The target is a KTSC domain-containing protein from Pluralibacter, and the sequence used here may be just one domain of it. Its binding site lies mostly on beta strands, along with the loop at the start of the chain. The binder is an antibody Fv, made of heavy-chain and light-chain variable domains. All structures and binding outcomes here are computed predictions, not measurements.

Target sequence: MEIYANKKGTSGVKAYEIEQDSITVYFKNSSVYLYNASHPGSAVVAEMQKLARRGEGLNDYINQHVKADCFVLKR

Starting antibody: VH: QVQLVQSGAEVKKPGSSVKVSCKASGDISKSYAISWVRQAPGQGLEWMGGIIAIIDFINYAPKFQDTVTITADKSTNTVYMEMRSLRSEDTAVYYCASSVRRSYLSVGLDPWGQGTLVTVSS VL: QSALTQPASVSGSPGQSITISCTGTSSVTEFFRYSSWYQQHPGKAPKLMIFDANKRPSGVSNRFSGSKSGNTASLTISGLQVEDEADYYCSSLDYSLGGIVFGGGTKLTVL

Computed backbone of the complex, before any changes:
Amino acid sequence: MEIYANKKGTSGVKAYEIEQDSITVYFKNSSVYLYNASHPGSAVVAEMQKLARRGEGLNDYINQHVKADCFVLKR
Amino acid sequence: QVQLVQSGAEVKKPGSSVKVSCKASGDISKSYAISWVRQAPGQGLEWMGGIIAIIDFINYAPKFQDTVTITADKSTNTVYMEMRSLRSEDTAVYYCASSVRRSYLSVGLDPWGQGTLVTVSS
Amino acid sequence: QSALTQPASVSGSPGQSITISCTGTSSVTEFFRYSSWYQQHPGKAPKLMIFDANKRPSGVSNRFSGSKSGNTASLTISGLQVEDEADYYCSSLDYSLGGIVFGGGTKLTVL
């Protein structure tokens, strides 16, 4: 579990968890989403992991390139 | 290594509330998720909900969402489970347990508290 | 109540191997890579035996192994011993509920 740095201060992302082929994203509204090799795919997950560690651009990337291609763990 | 110590057994009347404590030996803000699991006499294990204290994230099983409140006191490293409107079928041993990883995907629970027997009878 | 189905009981003789199955619905089988197994002796808290499908916590004998295939997670106990007589529970994430679920439990008898 890592706290998202939110360098721009405007992101809805609260925290994230990185595993070998997945990222779990916790939003400030208490929703939780899983992104993995099945949905949206390993290449997209790798980019999300990079942006998460950077602490900026993750939510914008999701909205532009990933959208709803994920597992909704908590709505 | 975290240890979990729960409050003592309780006897309650139907319609009342109970609040069970779970004290961790380490900082719960740096610890993993704490889950609550109950077991009625002769029955299986039932997940009630959990808390990730570092981000103040709480999740309930739908069955318990209206009657259970999970809270944490970070200053005392203690997690609480309060169940309201008790019925006789709520008689069970209530366990707290820690996730083995800092992950929503961590299903494995270790360690477990010793359990708290709550008896609901007239 | 459970999306996870276990046999009610299994039995074996000392020295044998036995396998306990845990069959899931579609809402749980996607997450069997995170599944866990617990041993519970009467009057005791559950003890974690397997997590993340096939990993053993420190202090758990290598006689216990976990696996998954399709819609089934399995616990195998080799070299069965009398002290292995207990109840065994599988557990998984159920994404339709957004939380943890347990199987109904399996009583292992060692004869």

Residues are numbered sequentially along each chain, not by an antibody numbering scheme. At the start, CDR-H2 lies against target Met1, Lys14, Tyr26 and Lys74, CDR-H3 meets Glu17 and Glu19, and CDR-L1 reaches Leu34 and Phe71. Each round is compared with the baseline, the best design so far.

## Round 1: heavy-chain 52

Valine in place of heavy-chain Ile52 is predicted to be beneficial. In CDR-H2, isoleucine rests against target Met1 and Tyr26. Valine, one carbon shorter, keeps Met1 and lets go of Tyr26. Losing a contact does not itself explain a gain, but the smaller side chain may let the loop settle more comfortably. Val52 joins the baseline.

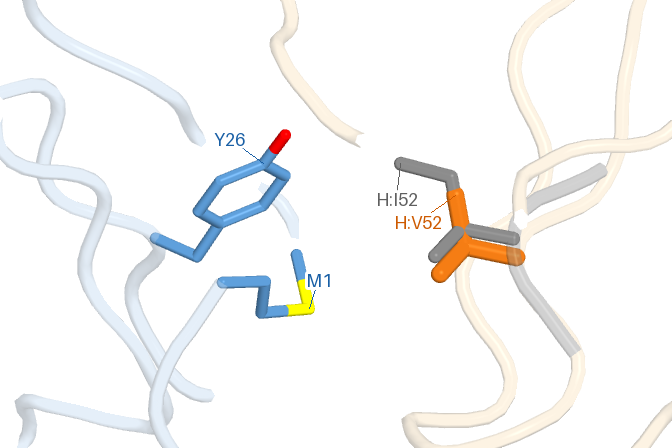
Valine in place of heavy-chain Ile52 near target Met1 and Tyr26, with the old side chain gray, the new one orange and target residues blue. Here and below, any dashes link polar atoms that lie close in one sampled model; only those that persist from model to model count as bonds in the text.

## Round 2: heavy-chain 59

With glycine in place of heavy-chain Asn59, predicted binding is reduced. Asparagine lies against target Lys74, which glycine hardly reaches. Heavy-chain Phe57 also loses Lys74, and Val52 loses Met1. Despite new contacts elsewhere, removing this side chain seems to loosen CDR-H2, so Asn59 stays.

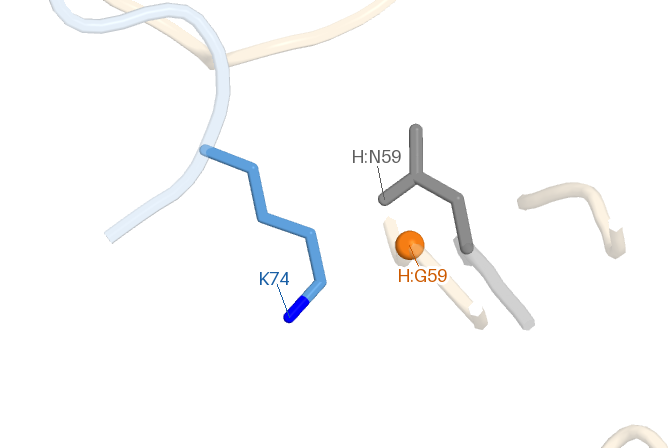
Glycine in place of heavy-chain Asn59, with target Lys74.

## Round 3: heavy-chain 52

Tyrosine in place of heavy-chain Val52 gives a worse binder in the prediction. The ring keeps target Met1 and reaches Tyr26, as isoleucine did, while heavy-chain Arg102 slips off Met1. Both larger residues touch Tyr26 and both trail valine, suggesting that this position has little room to spare. Val52 stays.

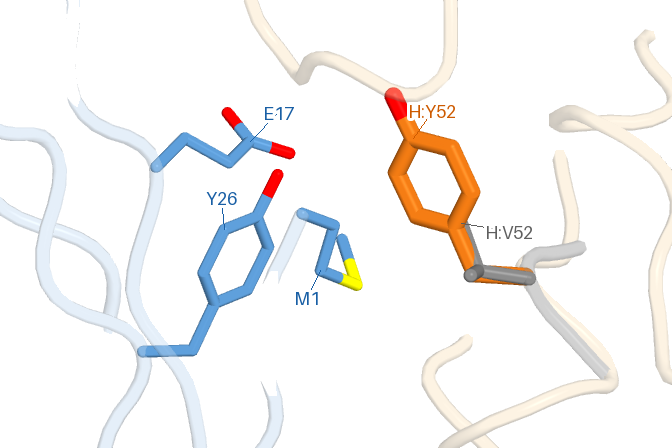
Tyrosine in place of heavy-chain Val52, with target Met1, Glu17 and Tyr26.

## Round 4: light-chain 33

Against the baseline, tyrosine in place of light-chain Arg33 loses on predicted affinity. Arginine forms a salt bridge with target Asp21 in the starting model, but neither residue holds a lasting contact in this comparison. The cost may be indirect, since heavy-chain Tyr104 loses Val32 and Arg102 loses Met1. Arg33 is retained.

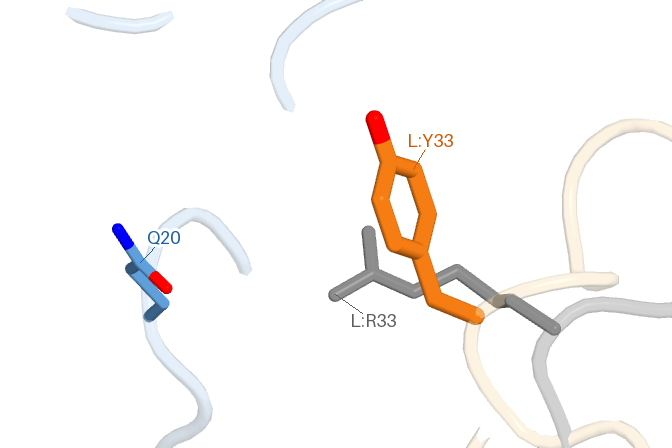
Tyrosine in place of light-chain Arg33, with target Gln20.

## Round 5: heavy-chain 104

Put simply, phenylalanine in place of heavy-chain Tyr104 is expected to make the antibody stick less tightly. This CDR-H3 tyrosine covers target Tyr26, Val32 and Leu73, while its backbone hydrogen-bonds to Glu17. Phenylalanine preserves all of this except the Val32 contact. The missing hydroxyl may supply reach or help position the ring, and Tyr104 stays.

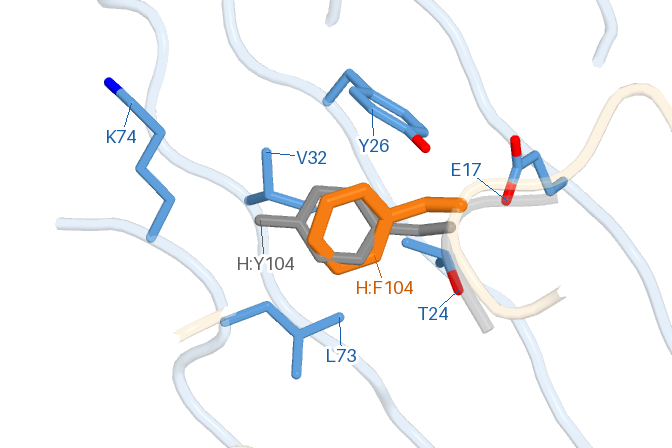
Phenylalanine in place of heavy-chain Tyr104, with target Glu17, Tyr26, Val32 and Leu73.

## Round 6: heavy-chain 55 and light-chain 95

Introducing phenylalanine in place of heavy-chain Ile55 and leucine in place of light-chain Tyr95 should make predicted binding much weaker. Isoleucine nestles among target Met1, Lys14, Ala15 and Tyr26. Phenylalanine keeps these and adds Ile3, but the backbone hydrogen bond to Lys14 disappears. Light-chain Leu95 touches Phe71 just as tyrosine does. The bulkier ring may displace the CDR-H2 backbone, though neither substitution can be blamed alone. Both are dropped.

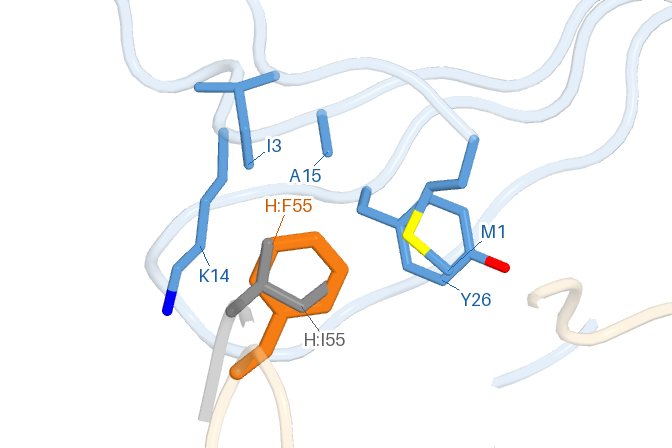
Phenylalanine in place of heavy-chain Ile55, with target Met1, Ile3, Lys14, Ala15 and Tyr26.

## Round 7: heavy-chain 103

For lysine in place of heavy-chain Ser103, the computed verdict is detrimental. Serine hydrogen-bonds to target Glu19, and lysine replaces that bond with a salt bridge. However, heavy-chain Arg101 loses its own salt bridge to Glu19, and light-chain Tyr34 loses contact with it too. The long lysine apparently displaces existing partners, so Ser103 stays.

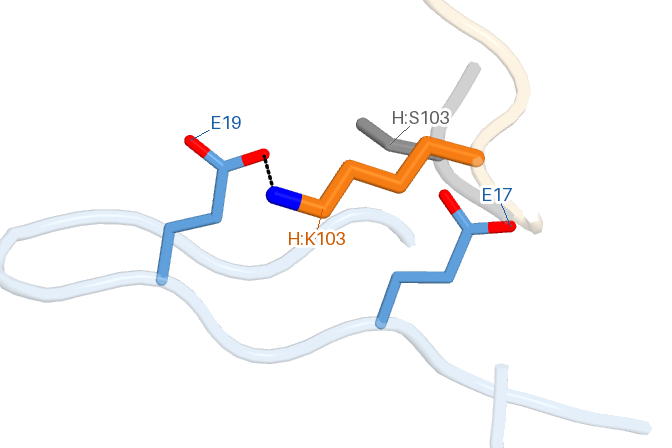
Lysine in place of heavy-chain Ser103, with target Glu17 and Glu19.

## Round 8: heavy-chain 103

With glycine in place of heavy-chain Ser103, modelled binding is reduced. The hydrogen bond to target Glu19 goes, and glycine only grazes Met1 and Glu17. Next door, heavy-chain Tyr104 loses Val32 and Leu73. Smallness alone is not enough, perhaps because serine both offers a hydroxyl and keeps the loop less flexible. The baseline is unchanged.

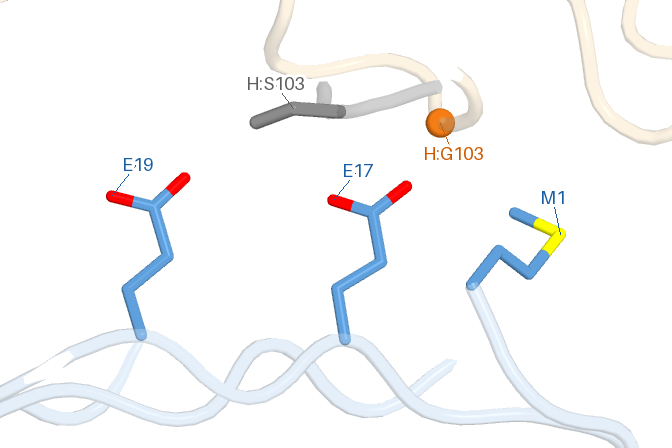
Glycine in place of heavy-chain Ser103, with target Met1, Glu17 and Glu19.

## Round 9: heavy-chain 57 and 102

Tyrosine in place of heavy-chain Phe57, together with histidine in place of heavy-chain Arg102, yields a predicted worse binder. Tyr57 keeps target Tyr26, Ser30 and Val32, and gains a hydrogen bond to the Phe27 backbone while losing Lys74. Arg102 touches Met1, forms a salt bridge with Glu17 and hydrogen-bonds to Tyr26, whereas histidine merely brushes Met1 and Glu17. Losing arginine's reach and charge is a plausible cause, but the effects cannot be separated. Neither substitution is kept.

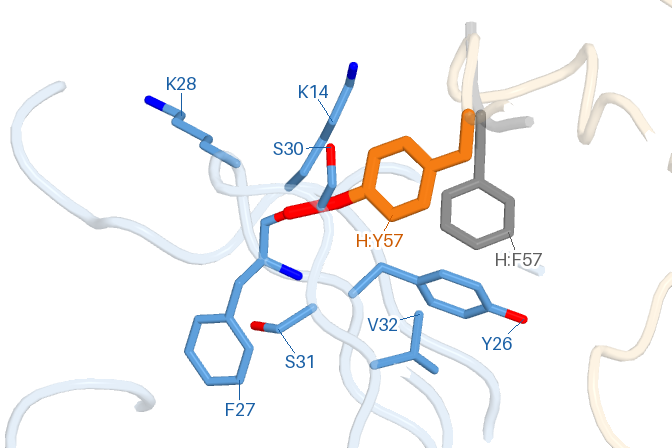
Tyrosine in place of heavy-chain Phe57, with target Tyr26, Phe27, Ser30 and Val32.

## Round 10: light-chain 34

Compared with the baseline, asparagine in place of light-chain Tyr34 loses on computed affinity. The CDR-L1 tyrosine leans against target Glu19, which the shorter asparagine scarcely reaches. Heavy-chain Ser103 switches from Glu19 to Glu17, and Leu105 loses Leu34. The ring probably helps support this part of the interface, and Tyr34 stays.

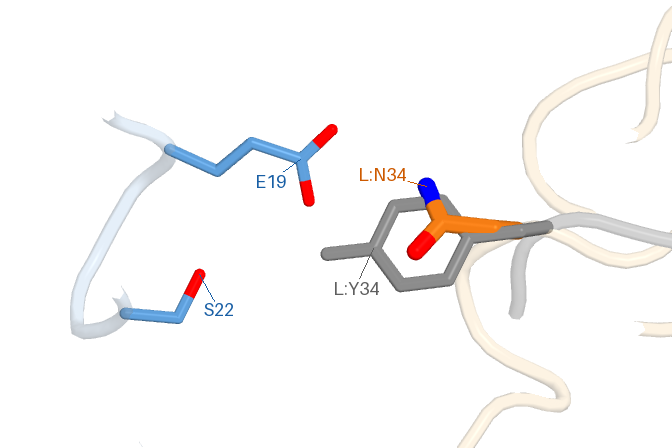
Asparagine in place of light-chain Tyr34, with target Glu19 and Ser22.

## Round 11: heavy-chain 101 and light-chain 95

In short, glutamine in place of heavy-chain Arg101 and isoleucine in place of light-chain Tyr95 leave the antibody predicted to stick about as tightly as before. The salt bridge from Arg101 to target Glu19 vanishes, and light-chain position 95 moves from Phe71 to Leu73. Heavy-chain Leu105 and light-chain Phe31 also gain Leu73. New hydrophobic contact may offset the lost charge pair, or neither may matter much. The baseline stands.

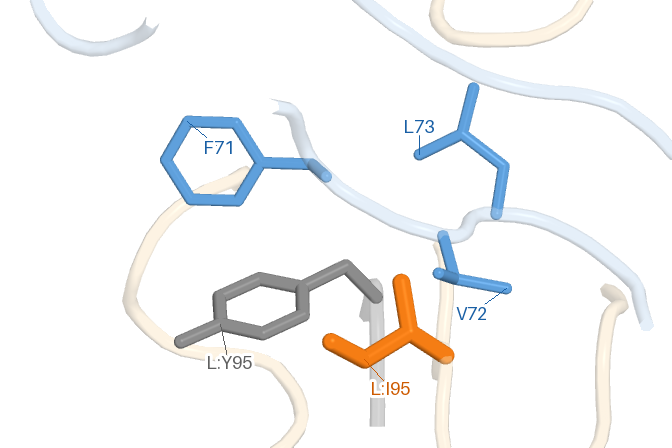
Isoleucine in place of light-chain Tyr95, with target Phe71, Val72 and Leu73.

## Round 12: heavy-chain 103

Putting histidine in place of heavy-chain Ser103 is expected to make binding much weaker. Histidine keeps the hydrogen bond to target Glu19 and also presses against it, while heavy-chain Arg102 loses Met1. These contacts do not explain so large a drop. Taken with lysine and glycine, the result suggests that the position needs to be both small and polar. Ser103 stays.

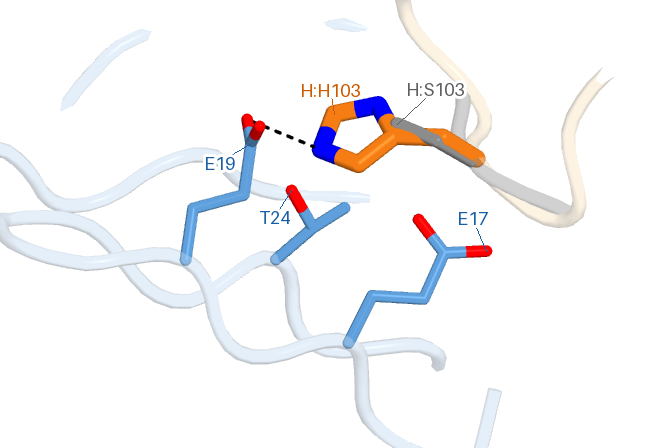
Histidine in place of heavy-chain Ser103, with target Glu17, Glu19 and Thr24.

## Round 13: heavy-chain 104

The predicted verdict on arginine in place of heavy-chain Tyr104 is strongly detrimental. Like phenylalanine, arginine keeps target Tyr26, Leu73 and the backbone bond to Glu17, but misses Val32. In addition, heavy-chain Val52 and Arg102 lose Met1, and Asn59 loses Lys74. A flexible, charged side chain probably suits this largely hydrophobic patch much less than a ring does. Tyr104 is retained.

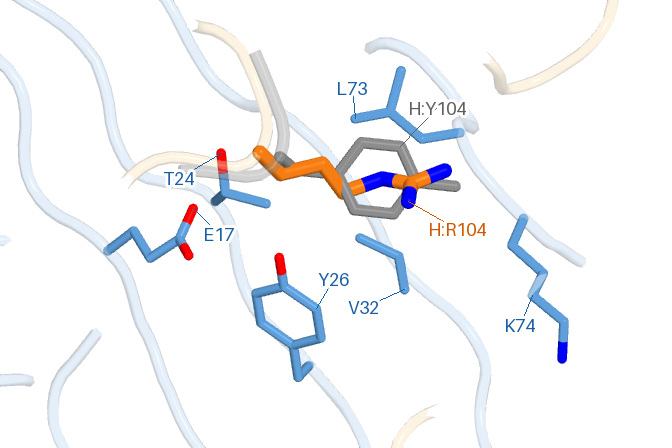
Arginine in place of heavy-chain Tyr104, with target Glu17, Tyr26, Val32 and Leu73.

## Round 14: light-chain 31

With tyrosine in place of light-chain Phe31, predicted binding is greatly reduced. Phenylalanine sits against target Leu34. Tyrosine keeps that contact and adds Leu73, while heavy-chain Arg102 loses Met1. Confining a hydroxyl among leucines could be costly, but the contacts give no clear reason for a loss this large. The substitution is dropped.

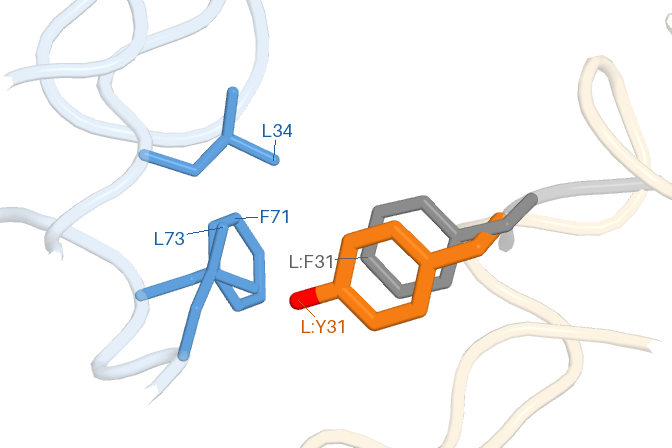
Tyrosine in place of light-chain Phe31, with target Leu34, Phe71 and Leu73.

## Round 15: light-chain 31 and 98

Aspartate in place of light-chain Phe31, together with phenylalanine in place of light-chain Gly98, gives a predicted better binder. Asp31 gives up target Leu34 and finds no stable partner. In CDR-L3, where glycine only skims Leu73, Phe98 spreads across Tyr26, Val32 and Leu73.

The antibody shifts on the target. Heavy-chain Tyr104 leaves Tyr26, Ser103 trades Glu19 for Glu17, Ser31 gains Met1 as Arg102 loses it, and Ile54 reaches Ile3. The new ring on the hydrophobic patch is an appealing explanation, but neither substitution is tested alone. Both enter the baseline.

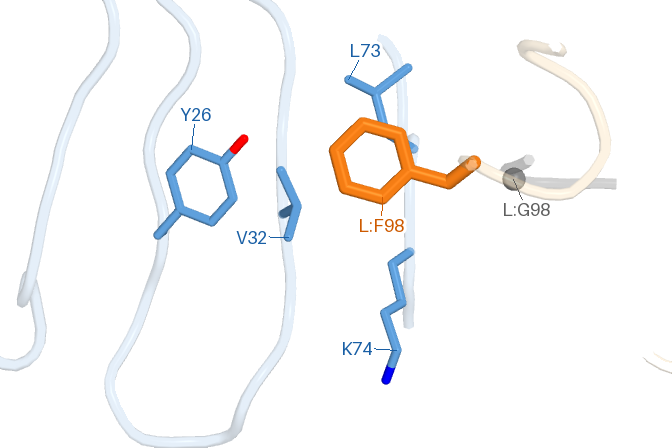
Phenylalanine in place of light-chain Gly98, with target Tyr26, Val32, Leu73 and Lys74.

## Round 16: heavy-chain 105

Against the new baseline, methionine in place of heavy-chain Leu105 wins on predicted affinity. Leucine touches target Glu17 and Thr24. Methionine keeps Glu17, exchanges Thr24 for Leu73 and adds a backbone hydrogen bond to Glu17, although light-chain Tyr95 loses Leu73. Its unbranched, flexible side chain may reach the hydrophobic patch while letting the backbone approach the glutamate. Met105 is carried forward.

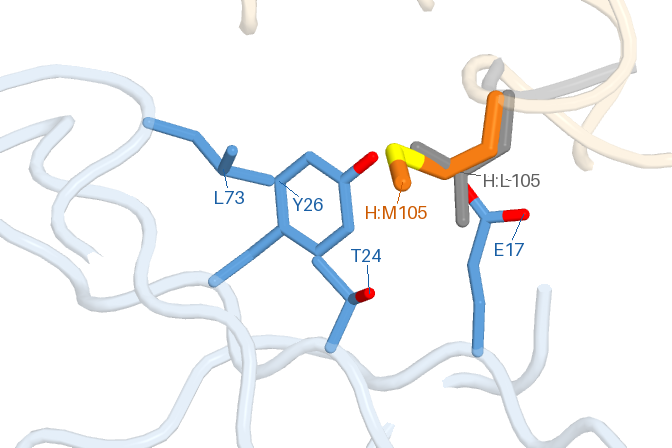
Methionine in place of heavy-chain Leu105, with target Glu17, Thr24, Tyr26 and Leu73.

## What this target wants

The best design carries heavy-chain Val52 and Met105 with light-chain Asp31 and Phe98. It is predicted to bind far better than the starting antibody, and its interface is modelled with confidence.

Final antibody: VH: QVQLVQSGAEVKKPGSSVKVSCKASGDISKSYAISWVRQAPGQGLEWMGGIVAIIDFINYAPKFQDTVTITADKSTNTVYMEMRSLRSEDTAVYYCASSVRRSYMSVGLDPWGQGTLVTVSS VL: QSALTQPASVSGSPGQSITISCTGTSSVTEDFRYSSWYQQHPGKAPKLMIFDANKRPSGVSNRFSGSKSGNTASLTISGLQVEDEADYYCSSLDYSLFGIVFGGGTKLTVL

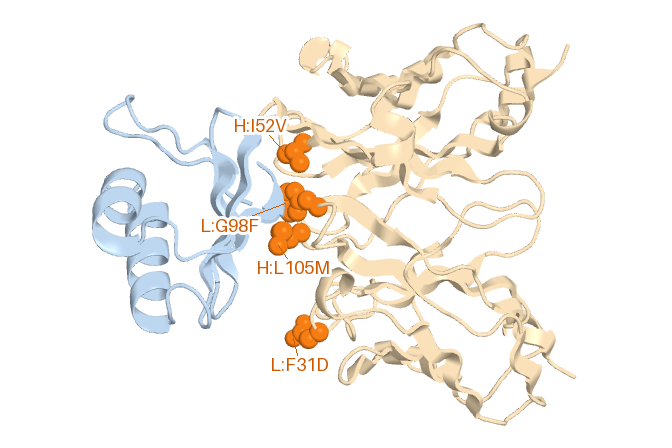
The final complex, with the target pale blue, the antibody pale orange and side chains that differ from the start as orange spheres.

The predictions favor hydrophobic cover over target Tyr26, Val32 and Leu73. In the final model, the rings of light-chain Phe98 and heavy-chain Phe57 provide it, helped by heavy-chain Met105. Around target Met1, Lys14 and Ala15, they favor compact aliphatic residues, with heavy-chain Val52 beside Ile55, whose backbone bonds to Lys14. Heavy-chain Asn59 supports the contact with Lys74.

The target's glutamates appear to want well-placed polar partners. Glu17 takes hydrogen bonds from heavy-chain Ser103 and the backbones of Tyr104 and Met105. Glu19 pairs with light-chain Tyr34 and heavy-chain Arg101, though that arginine may be replaceable.

The predictions argue against bulk at heavy-chain 52 and 103, glycine at heavy-chain 59 and 103, phenylalanine or arginine at heavy-chain 104, tyrosine at light-chain 31 or 33, and a short side chain at light-chain 34. Most of these lessons come from before the antibody shifts position, so they may not all transfer. Overall, the predictions favor a new contact when it fits without displacing the backbone bonds and neighbouring side chains that already hold the interface.